Designing a minibinder for a ribosomal subunit interface protein

A site that mixes exposed hydrocarbon with charges of both signs poses an awkward chemical problem: a binder has to cover the nonpolar surface while leaving each nearby charge with either a partner or access to water. The ribosomal subunit interface protein from Burkholderiaceae presents such a site, built largely from two helices and the loops leading into them.

Target sequence: MRRTISDWTFRIMVEIQFENLPQSDAIEAAVNRFVMRLEATLCETTRCRVSVAADASRPVSGGPFFVHIEVDTPEKDLVSDEVSDIDVCVALLNAFHDMQTRARAHMRNERVALSACDRTLAGYRPRA

Starting minibinder, 89 residues: NPPPPSRRYRRLLAAAERRLRRWFRLAERTDEEDWRIMLIALVRKIFEEFKRNGESKKDARRFILRNLKRNGGDDDRLRDIFYKFLKSQ

Computed backbone of the complex, before any changes:
């Protein structure tokens, strides 16, 4: 069965917020590609929020930049540590690396929890 | 008799070169696919900055490819990938 109609219904919502710096198409493209990789890891994500901020107290300095990522899953929200770097691309890379690590850990925990639940149901034996 | 490149333009080139050198140093501690995704974004961002400063697409492409060769060694496949990518921009 082909899924010609439903391809757009599986898109994760990606929200990118730029604070104290202008929007960048290059950053948006990279975020979208990284989110596709997160979606492959998590399977059932609905929304990813990425915040990219320059230091408001030093607007003329050009850095550091701060990146923060939140990902919604059916079980809980995954939240990265805020990552900083003098290069916005490095901050993005490190933040998404942190989120990938959290996503993998989350999926391992979900598999263990599901297996424990299945063993409980499988172990039910009514007295004869 | 065009004027020589401005100090601002020379600083733009130096900054782009520093960013690329730093990026290649990250390769050893970074997942190859993640590193490649962000290298594309970094190169796009550098290219956009050159365009905002009035540089021709051809000159910006030449500068970026030269720096990719310098930092990546004789990796001809990396250079080919980015040549095609930059021409499409």
């Amino acid at each position: 069965m082909r899924r010609t109609i439903s391809d757009w219904t599986f898109r994760i919502m990606v929200e990118i917020q730029f604070e104290n710096l202008p929007q960048s198409d290059a950053i948006e493209a990279a975020v979208n590609r990284f989110v596709m990789r997160l979606e492959a890891t998590l399977c059932e994500t609905t929304r990813c929020r990425v915040s990219v901020a320059a230091d408001a107290s030093r607007p003329v300095s050009g850095g550091p930049f701060f990146v923060h990522i939140e990902v919604d899953t059916p079980e809980k929200d995954l939240v990265s540590d805020e990552v900083s770097d003098i290069d916005v691309c490095v901050a993005l890379l490190n933040a998404f690396h942190d989120m990938q690590t959290r996503a993998r850990a989350h999926m391992r925990n979900e598999r263990v929890a599901l297996s424990a639940c299945d063993r409980t149901l499988a172990g039910y034996r009514p007295r004869a | 008799n065009p004027p020589p490149p401005s100090r601002r333009y020379r600083r733009l080139l130096a900054a782009a070169e520093r960013r690329l050198r730093r990026w290649f140093r990250l390769a050893e501690r970074t997942d190859e696919e993640d590193w490649r995704i962000m290298l594309i974004a970094l190169v796009r961002k550098i290219f956009e900055e050159f365009k905002r400063n009035g540089e021709s697409k051809k000159d910006a492409r030449r500068f970026i490819l030269r720096n990719l060769k310098r930092n990546g060694g004789d990796d001809d496949r990396l250079r080919d990938i980015f040549y095609k990518f930059l021409k499409s921009q």

All structures and binding changes here come from a structure prediction model's assessment of each variant, and none is measured.

In the starting complex, the binder's first two helices lie across target Phe34, Cys89, Val90 and Leu93. Arginines on binder helix 1 meet target Asp85 and Asp87, while acidic residues around the start of binder helix 2 meet target Arg37. Each trial modifies the reference, meaning the best design so far, and is compared with it. The starting design is the first reference.

Trial 1. The Glu48→Ala substitution greatly hurts predicted binding. In the reference, this helix 2 glutamate only grazes target Ser24, Asp25 and Ala26, yet the alanine variant cannot be placed reliably on the target. Those residues lead into a target helix, where exposed backbone NH groups could favor a nearby carboxylate. Alanine has neither the charge nor the reach.

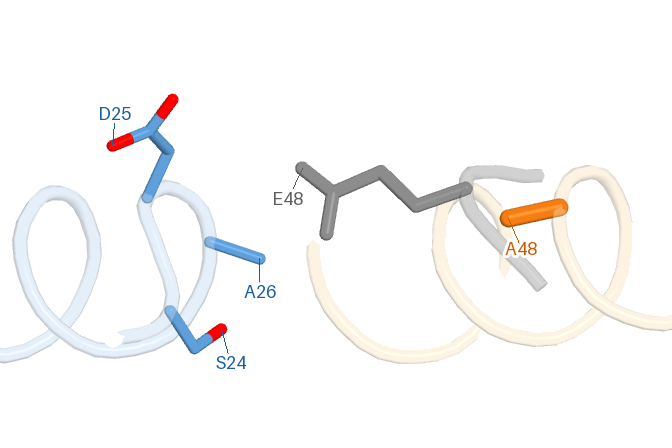
Glu48→Ala beside target Ser24, Asp25 and Ala26, with the old side chain in gray, the new one in orange and target residues in blue. These views use one predicted model apiece and draw its polar contacts as dashes; a bond that most other predictions lack is treated as absent in the text.

Trial 2. In the variant with Arg19→Lys and Leu26→Glu, predicted recognition of the target is much poorer. On helix 1 of the reference, Arg19 forms a salt bridge with target Asp87 and Leu26 rests against target Val90. No dependable binding arrangement emerges for the variant. Lysine shortens the charged side chain and glutamate puts a charge beside hydrocarbon, so either could be responsible.

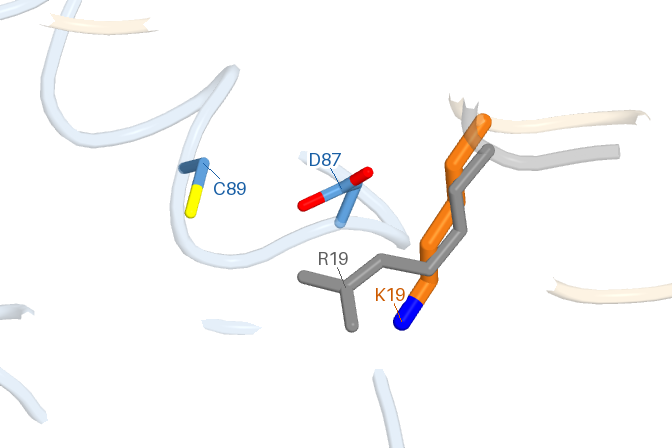
Arg19→Lys with target Asp87 and Cys89.

Trial 3. With Arg22→Lys and Leu42→Val, computed binding goes down. Lys22 on helix 1 keeps the arginine's salt bridge to target Asp85 and its contact with Val90. On helix 2, Val42 sits against target Cys89, which the leucine only brushes. These contacts do not explain the decline.

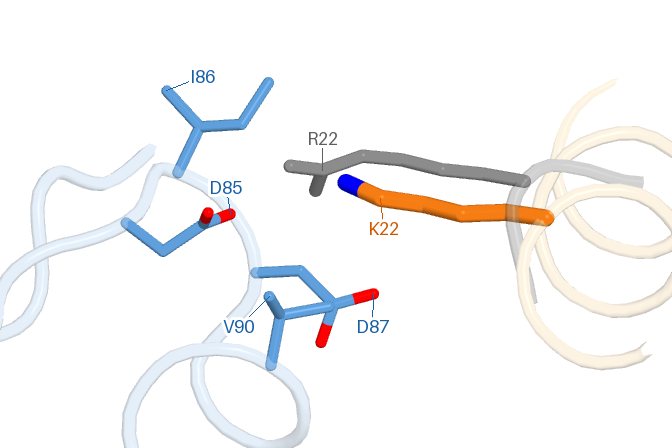
Arg22→Lys with target Asp85, Ile86, Asp87 and Val90.

Trial 4. Combining Ile40→Tyr with Glu48→Ile severely weakens modelled binding. Both original helix 2 residues make only light contact, Ile40 with target Arg33 and Glu48 with target Ser24 through Ala26, and the variant's placement is uncertain. Loss of the carboxylate may be enough, as in trial 1, so little can be said about the tyrosine.

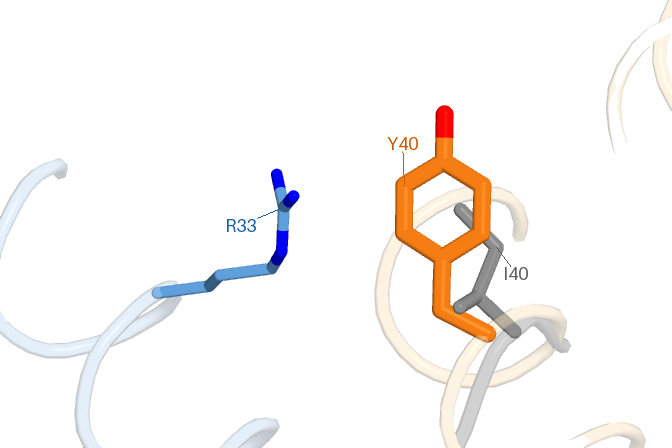
Ile40→Tyr beside target Arg33.

Trial 5. The Ile37→Glu variant is predicted to recognize the target far less well. Ile37 on helix 2 lies against target Arg33 and Phe34, whereas glutamate yields no well-defined complex. An acid might seem a natural partner for that arginine, but the position probably needs hydrocarbon to cover the phenylalanine ring and the arginine's aliphatic stem.

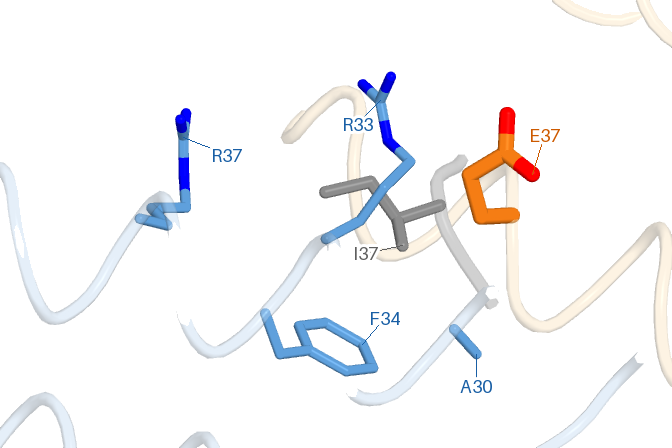
Ile37→Glu among target Ala30, Arg33, Phe34 and Arg37.

Trial 6. With Arg44→Asn, predicted binding stays about where it is. Both side chains reach from helix 2 to target Ala26, which suggests that this contact needs neither the length nor the charge of arginine. The substitution offers no clear gain and is not carried forward.

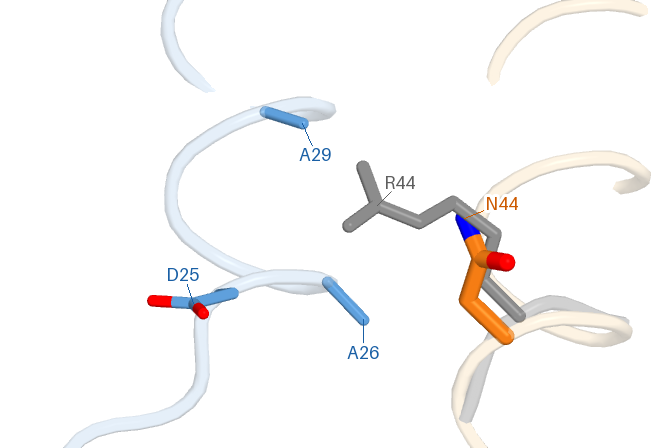
Arg44→Asn near target Asp25, Ala26 and Ala29.

Trial 7. The Arg22→Lys substitution on its own hurts computed binding. Lysine again preserves the salt bridge to target Asp85 and the contact with Val90. Nearby, binder Arg19 settles against target Asp87, while binder Leu26 loses touch with Val90. Arginine's broad guanidinium group may hold helix 1 in a more favorable position. This substitution could also account for trial 3 without any harm from Val42.

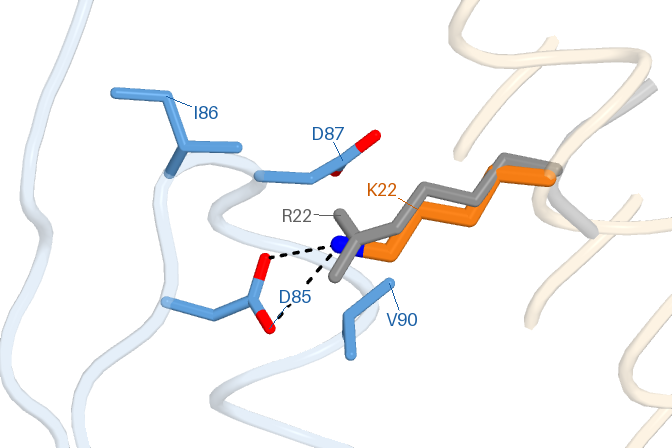
Arg22→Lys shown against target Asp85, Ile86, Asp87 and Val90.

Trial 8. In the variant carrying Glu33→Trp and Glu48→Phe, modelled recognition is much worse. In the reference, Glu33 lies along target Arg37 and pairs with its charge, while Glu48 skims target Ser24 through Ala26. Aromatic rings remove an acid from each end of the contact stretch on helix 2, and no trustworthy complex results. The effects of lost charge and added bulk cannot be separated here.

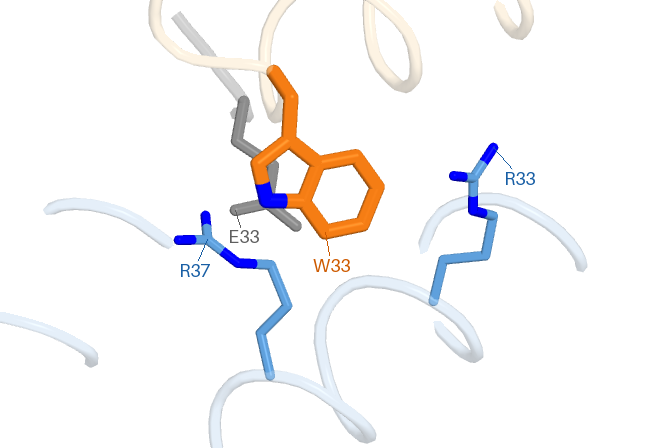
Glu33→Trp near target Arg33 and Arg37, with the variant superimposed on the reference pose.

Trial 9. With Arg22→Trp, expected binding falls steeply. Arginine serves both target Asp85 and Val90, but the tryptophan variant finds no reliable position. An indole could cover valine, though it cannot form a salt bridge. Together with the milder loss for lysine, this suggests that both positive charge and arginine's shape matter.

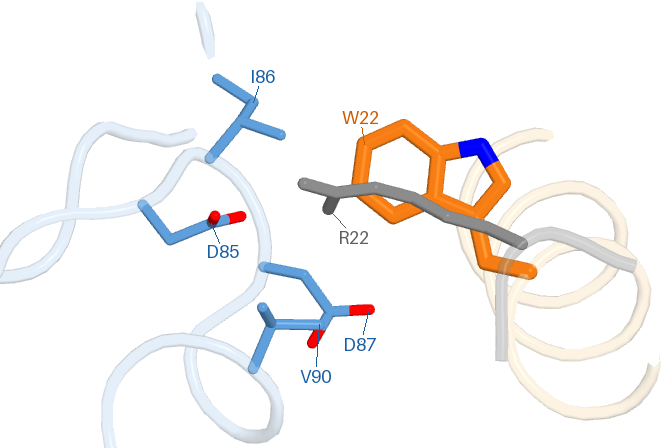
Arg22→Trp with target Asp85, Ile86, Asp87 and Val90.

Trial 10. The Glu33→Gln substitution weakens predicted binding. Glutamine still lies against target Arg37, but the salt bridge is gone. Because the amide is nearly the same size as the acid, this is a fairly clean indication that the charge itself contributes.

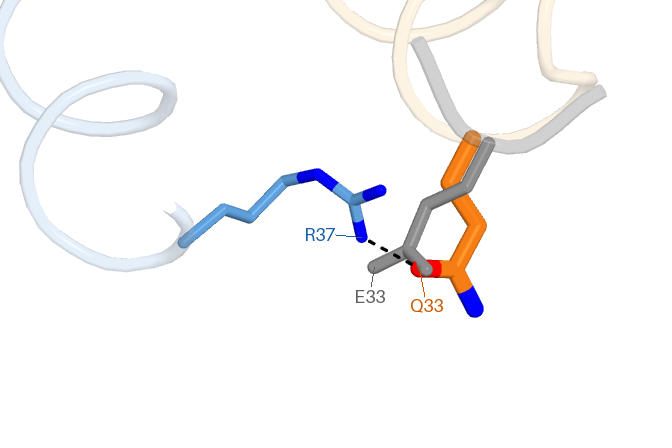
Glu33→Gln beside target Arg37.

Trial 11. In the Glu48→Arg variant, computed recognition is far poorer. The glancing approach to target Ser24, Asp25 and Ala26 gives way to an ill-defined complex. Arginine is long and polar, so those properties alone seem insufficient. Its charge should also suit the partially positive start of a helix poorly.

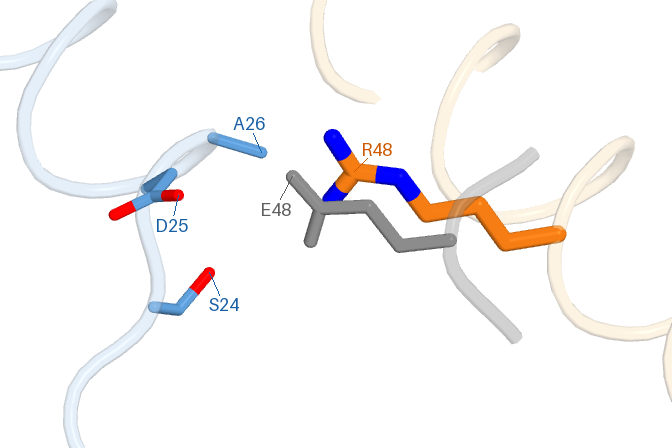
Glu48→Arg with target Ser24, Asp25 and Ala26.

Trial 12. With Glu48→Leu, modelled binding drops sharply. Leucine offers roughly glutamate's bulk beside target Ser24 through Ala26, but again the binder cannot be located with confidence. Small, positive and hydrophobic replacements have now each fared badly alone, which points to a need for the carboxylate.

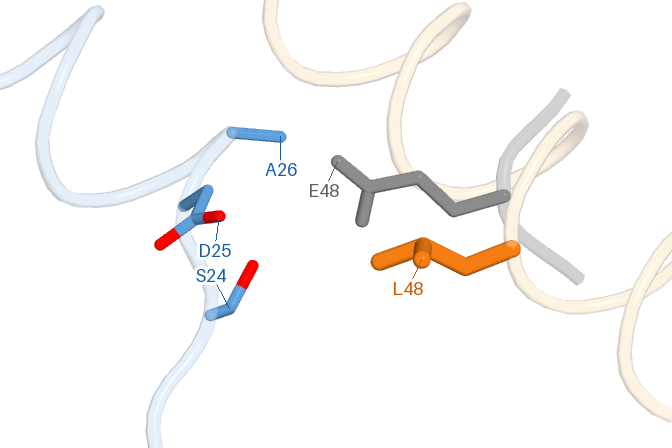
Glu48→Leu near target Ser24, Asp25 and Ala26, with the variant overlaid on the reference pose.

Trial 13. Pairing Arg19→Tyr with Asp34→Tyr badly hurts predicted binding. In the reference, Arg19 pairs with target Asp87, and Asp34 on helix 2 touches target Phe34 while forming a salt bridge with Arg37. The variant has no convincing bound arrangement. Neutral, bulky tyrosines cannot preserve either ion pair, although the share of each substitution is unknown.

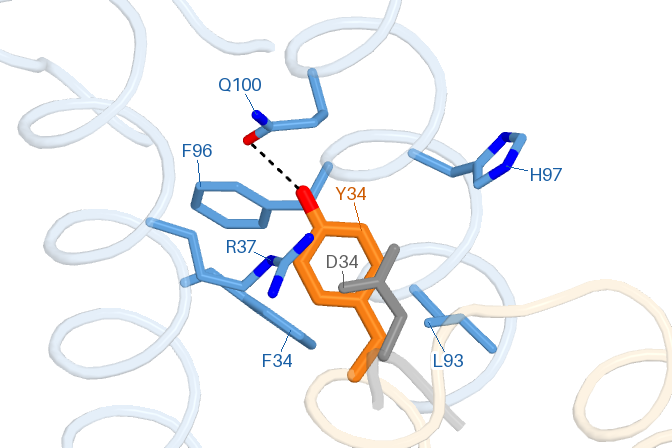
Asp34→Tyr among target Phe34, Arg37, Leu93, Phe96, His97 and Gln100.

Trial 14. The variant with Asp34→Ala and Ile64→Leu shows much poorer predicted recognition. Alanine removes the carboxylate that meets target Arg37 beside Phe34, and the geometry of the complex becomes uncertain. Ile64, on binder helix 3, has no consistent target contact. The lost acid is the likelier cause, but an effect of Leu64 on the binder's fold is not excluded.

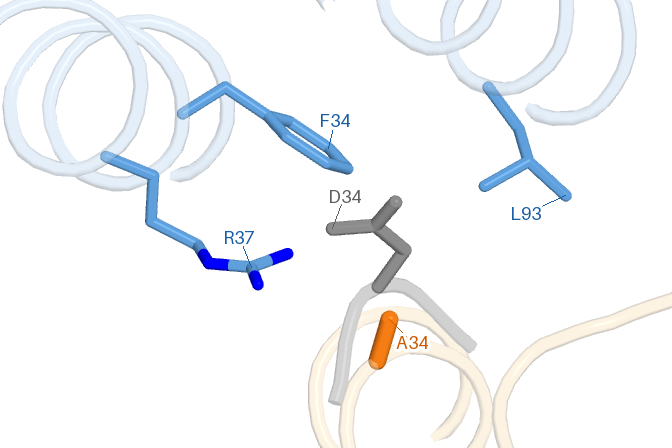
Asp34→Ala with target Phe34, Arg37 and Leu93, the variant being superimposed on the reference pose.

Trial 15. With Glu33→Gly and Asp34→Lys, computed binding goes far down. Both original acids pair with target Arg37, and their replacement leaves no reliable docking. Lysine plausibly repels the arginine, while glycine drops a charge and may loosen helix 2. The starting design remains the reference.

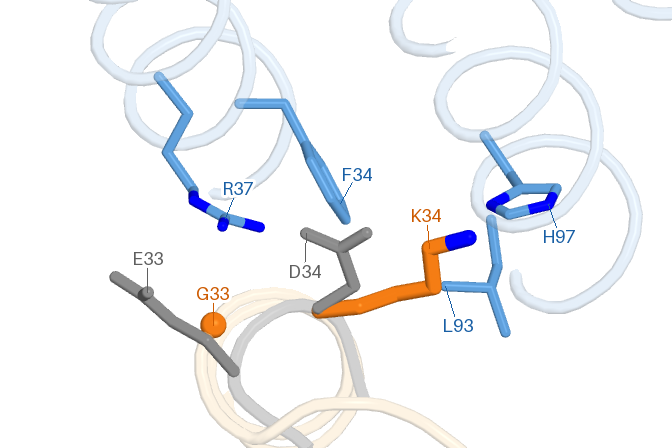
Asp34→Lys and Glu33→Gly near target Phe34, Arg37, Leu93 and His97, with the variant overlaid on the reference pose.

Trial 16. The Lys45→His substitution greatly helps predicted binding. Lysine on helix 2 touches target Ala26 and Ile27, whereas histidine keeps only Ile27. Binder Glu48 now rests against target Ser24 and hydrogen bonds to the backbone of Asp25. Binder Asp34 gains a hydrogen bond to target His97, while binder Leu26 loses contact with Val90. The compact, mostly neutral ring may fit beside the isoleucine better than lysine does and let Glu48 approach the start of the target helix. This variant becomes the reference.

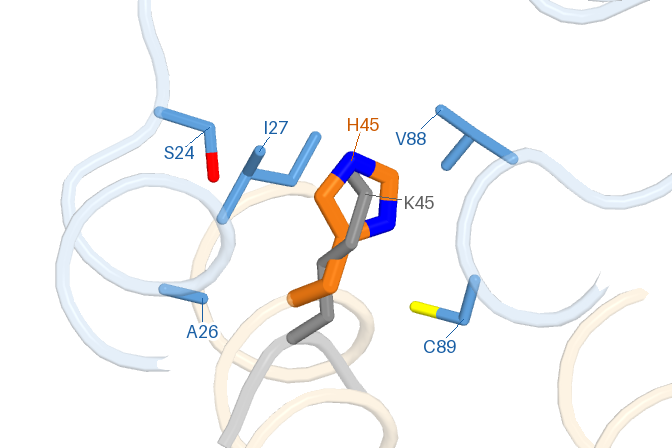
Lys45→His among target Ser24, Ala26, Ile27, Val88 and Cys89.

Trial 17. In the variant adding Trp23→Val and Arg36→Asp, modelled recognition is better. Trp23 on helix 1 covers target Val90 and Leu93 in the reference, while valine only brushes Val90. Position 36 on helix 2 makes no lasting target contact as either residue. Elsewhere, binder Arg22 shifts from target Val90 to Ile86, and binder Leu26 and Thr30 pick up target Val90 and Leu93, respectively. Binder Asp34 loses its hydrogen bond to His97, and binder Met38 leaves target Phe34.

A smaller side chain may let helix 1 settle differently, and the new acid may favor the approach to the target's arginines from a distance. Neither substitution is tested alone, and both pass into the new reference.

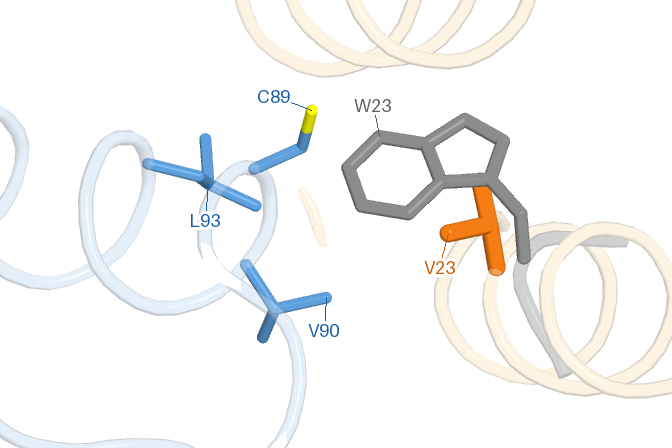
Trp23→Val with target Cys89, Val90 and Leu93.

Trial 18. With Leu39→Val, predicted binding goes down. Neither residue at this helix 2 position stays in touch with the target, so the contacts offer no explanation. Valine is shorter and less favorable in a helix, and may support the binder's fold less well. Leu39 is retained.

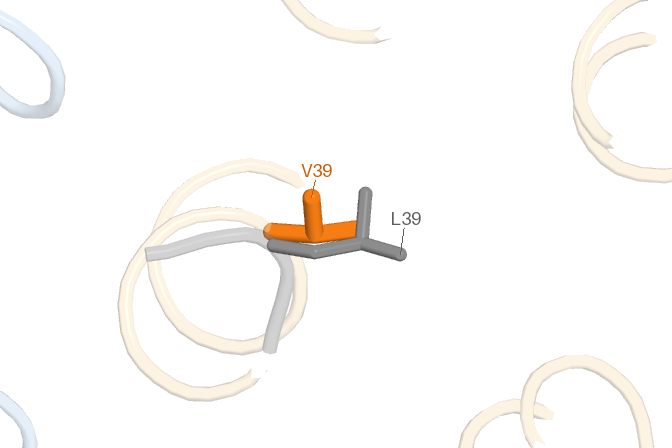
Leu39→Val, with no target residue near enough to be drawn.

The best design overall is that of trial 17, which carries Lys45→His, Trp23→Val and Arg36→Asp. Its predicted binding is far better than that of the starting design, and its interface is modelled with confidence.

Final sequence: NPPPPSRRYRRLLAAAERRLRRVFRLAERTDEEDWDIMLIALVRHIFEEFKRNGESKKDARRFILRNLKRNGGDDDRLRDIFYKFLKSQ

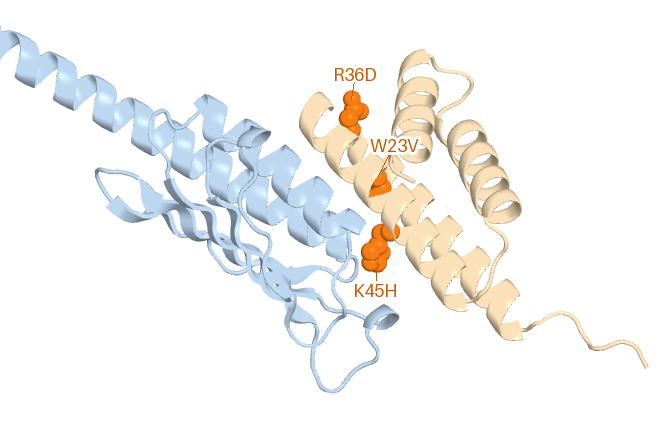
The whole final complex, with the target in pale blue, the binder in pale orange and the side chains that differ from the start as orange spheres.

For this target, the predictions favor a nonpolar center bordered by matched charges. In the center, binder Ile37 covers target Ala30 and Phe34 and lies along Arg33 and Arg37, while binder Met38 meets target Cys89, Val90 and Leu93. Binder Leu26, Thr30 and Leu42 complete this surface. An acid at position 37 is strongly disfavored, whereas the roles of Met38 and Thr30 rest on contacts alone. A large aromatic at position 23 is unnecessary, at least alongside Asp36 and His45.

At the borders, the favored design sets Arg19 and Arg22 against target Asp87 and Asp85, and gathers Asp31, Glu33 and Asp34 around target Arg37. Even the conservative Arg22→Lys and Glu33→Gln substitutions cost predicted binding. Farther along helix 2, the predictions prefer histidine to lysine at position 45, beside target Ile27, and glutamate at position 48, which in the final model hydrogen bonds to target Ser24 and the backbone of Asp25 and Ala26. Position 44 accepts either arginine or asparagine.

The changes to avoid are those that neutralize or reverse the border charges, or bring a charge into the nonpolar center. Sparse contact is also no assurance that a position is free to vary: Glu48 hardly reaches the target in the starting model and Leu39 has no steady contact with it, yet the predictions favor keeping both.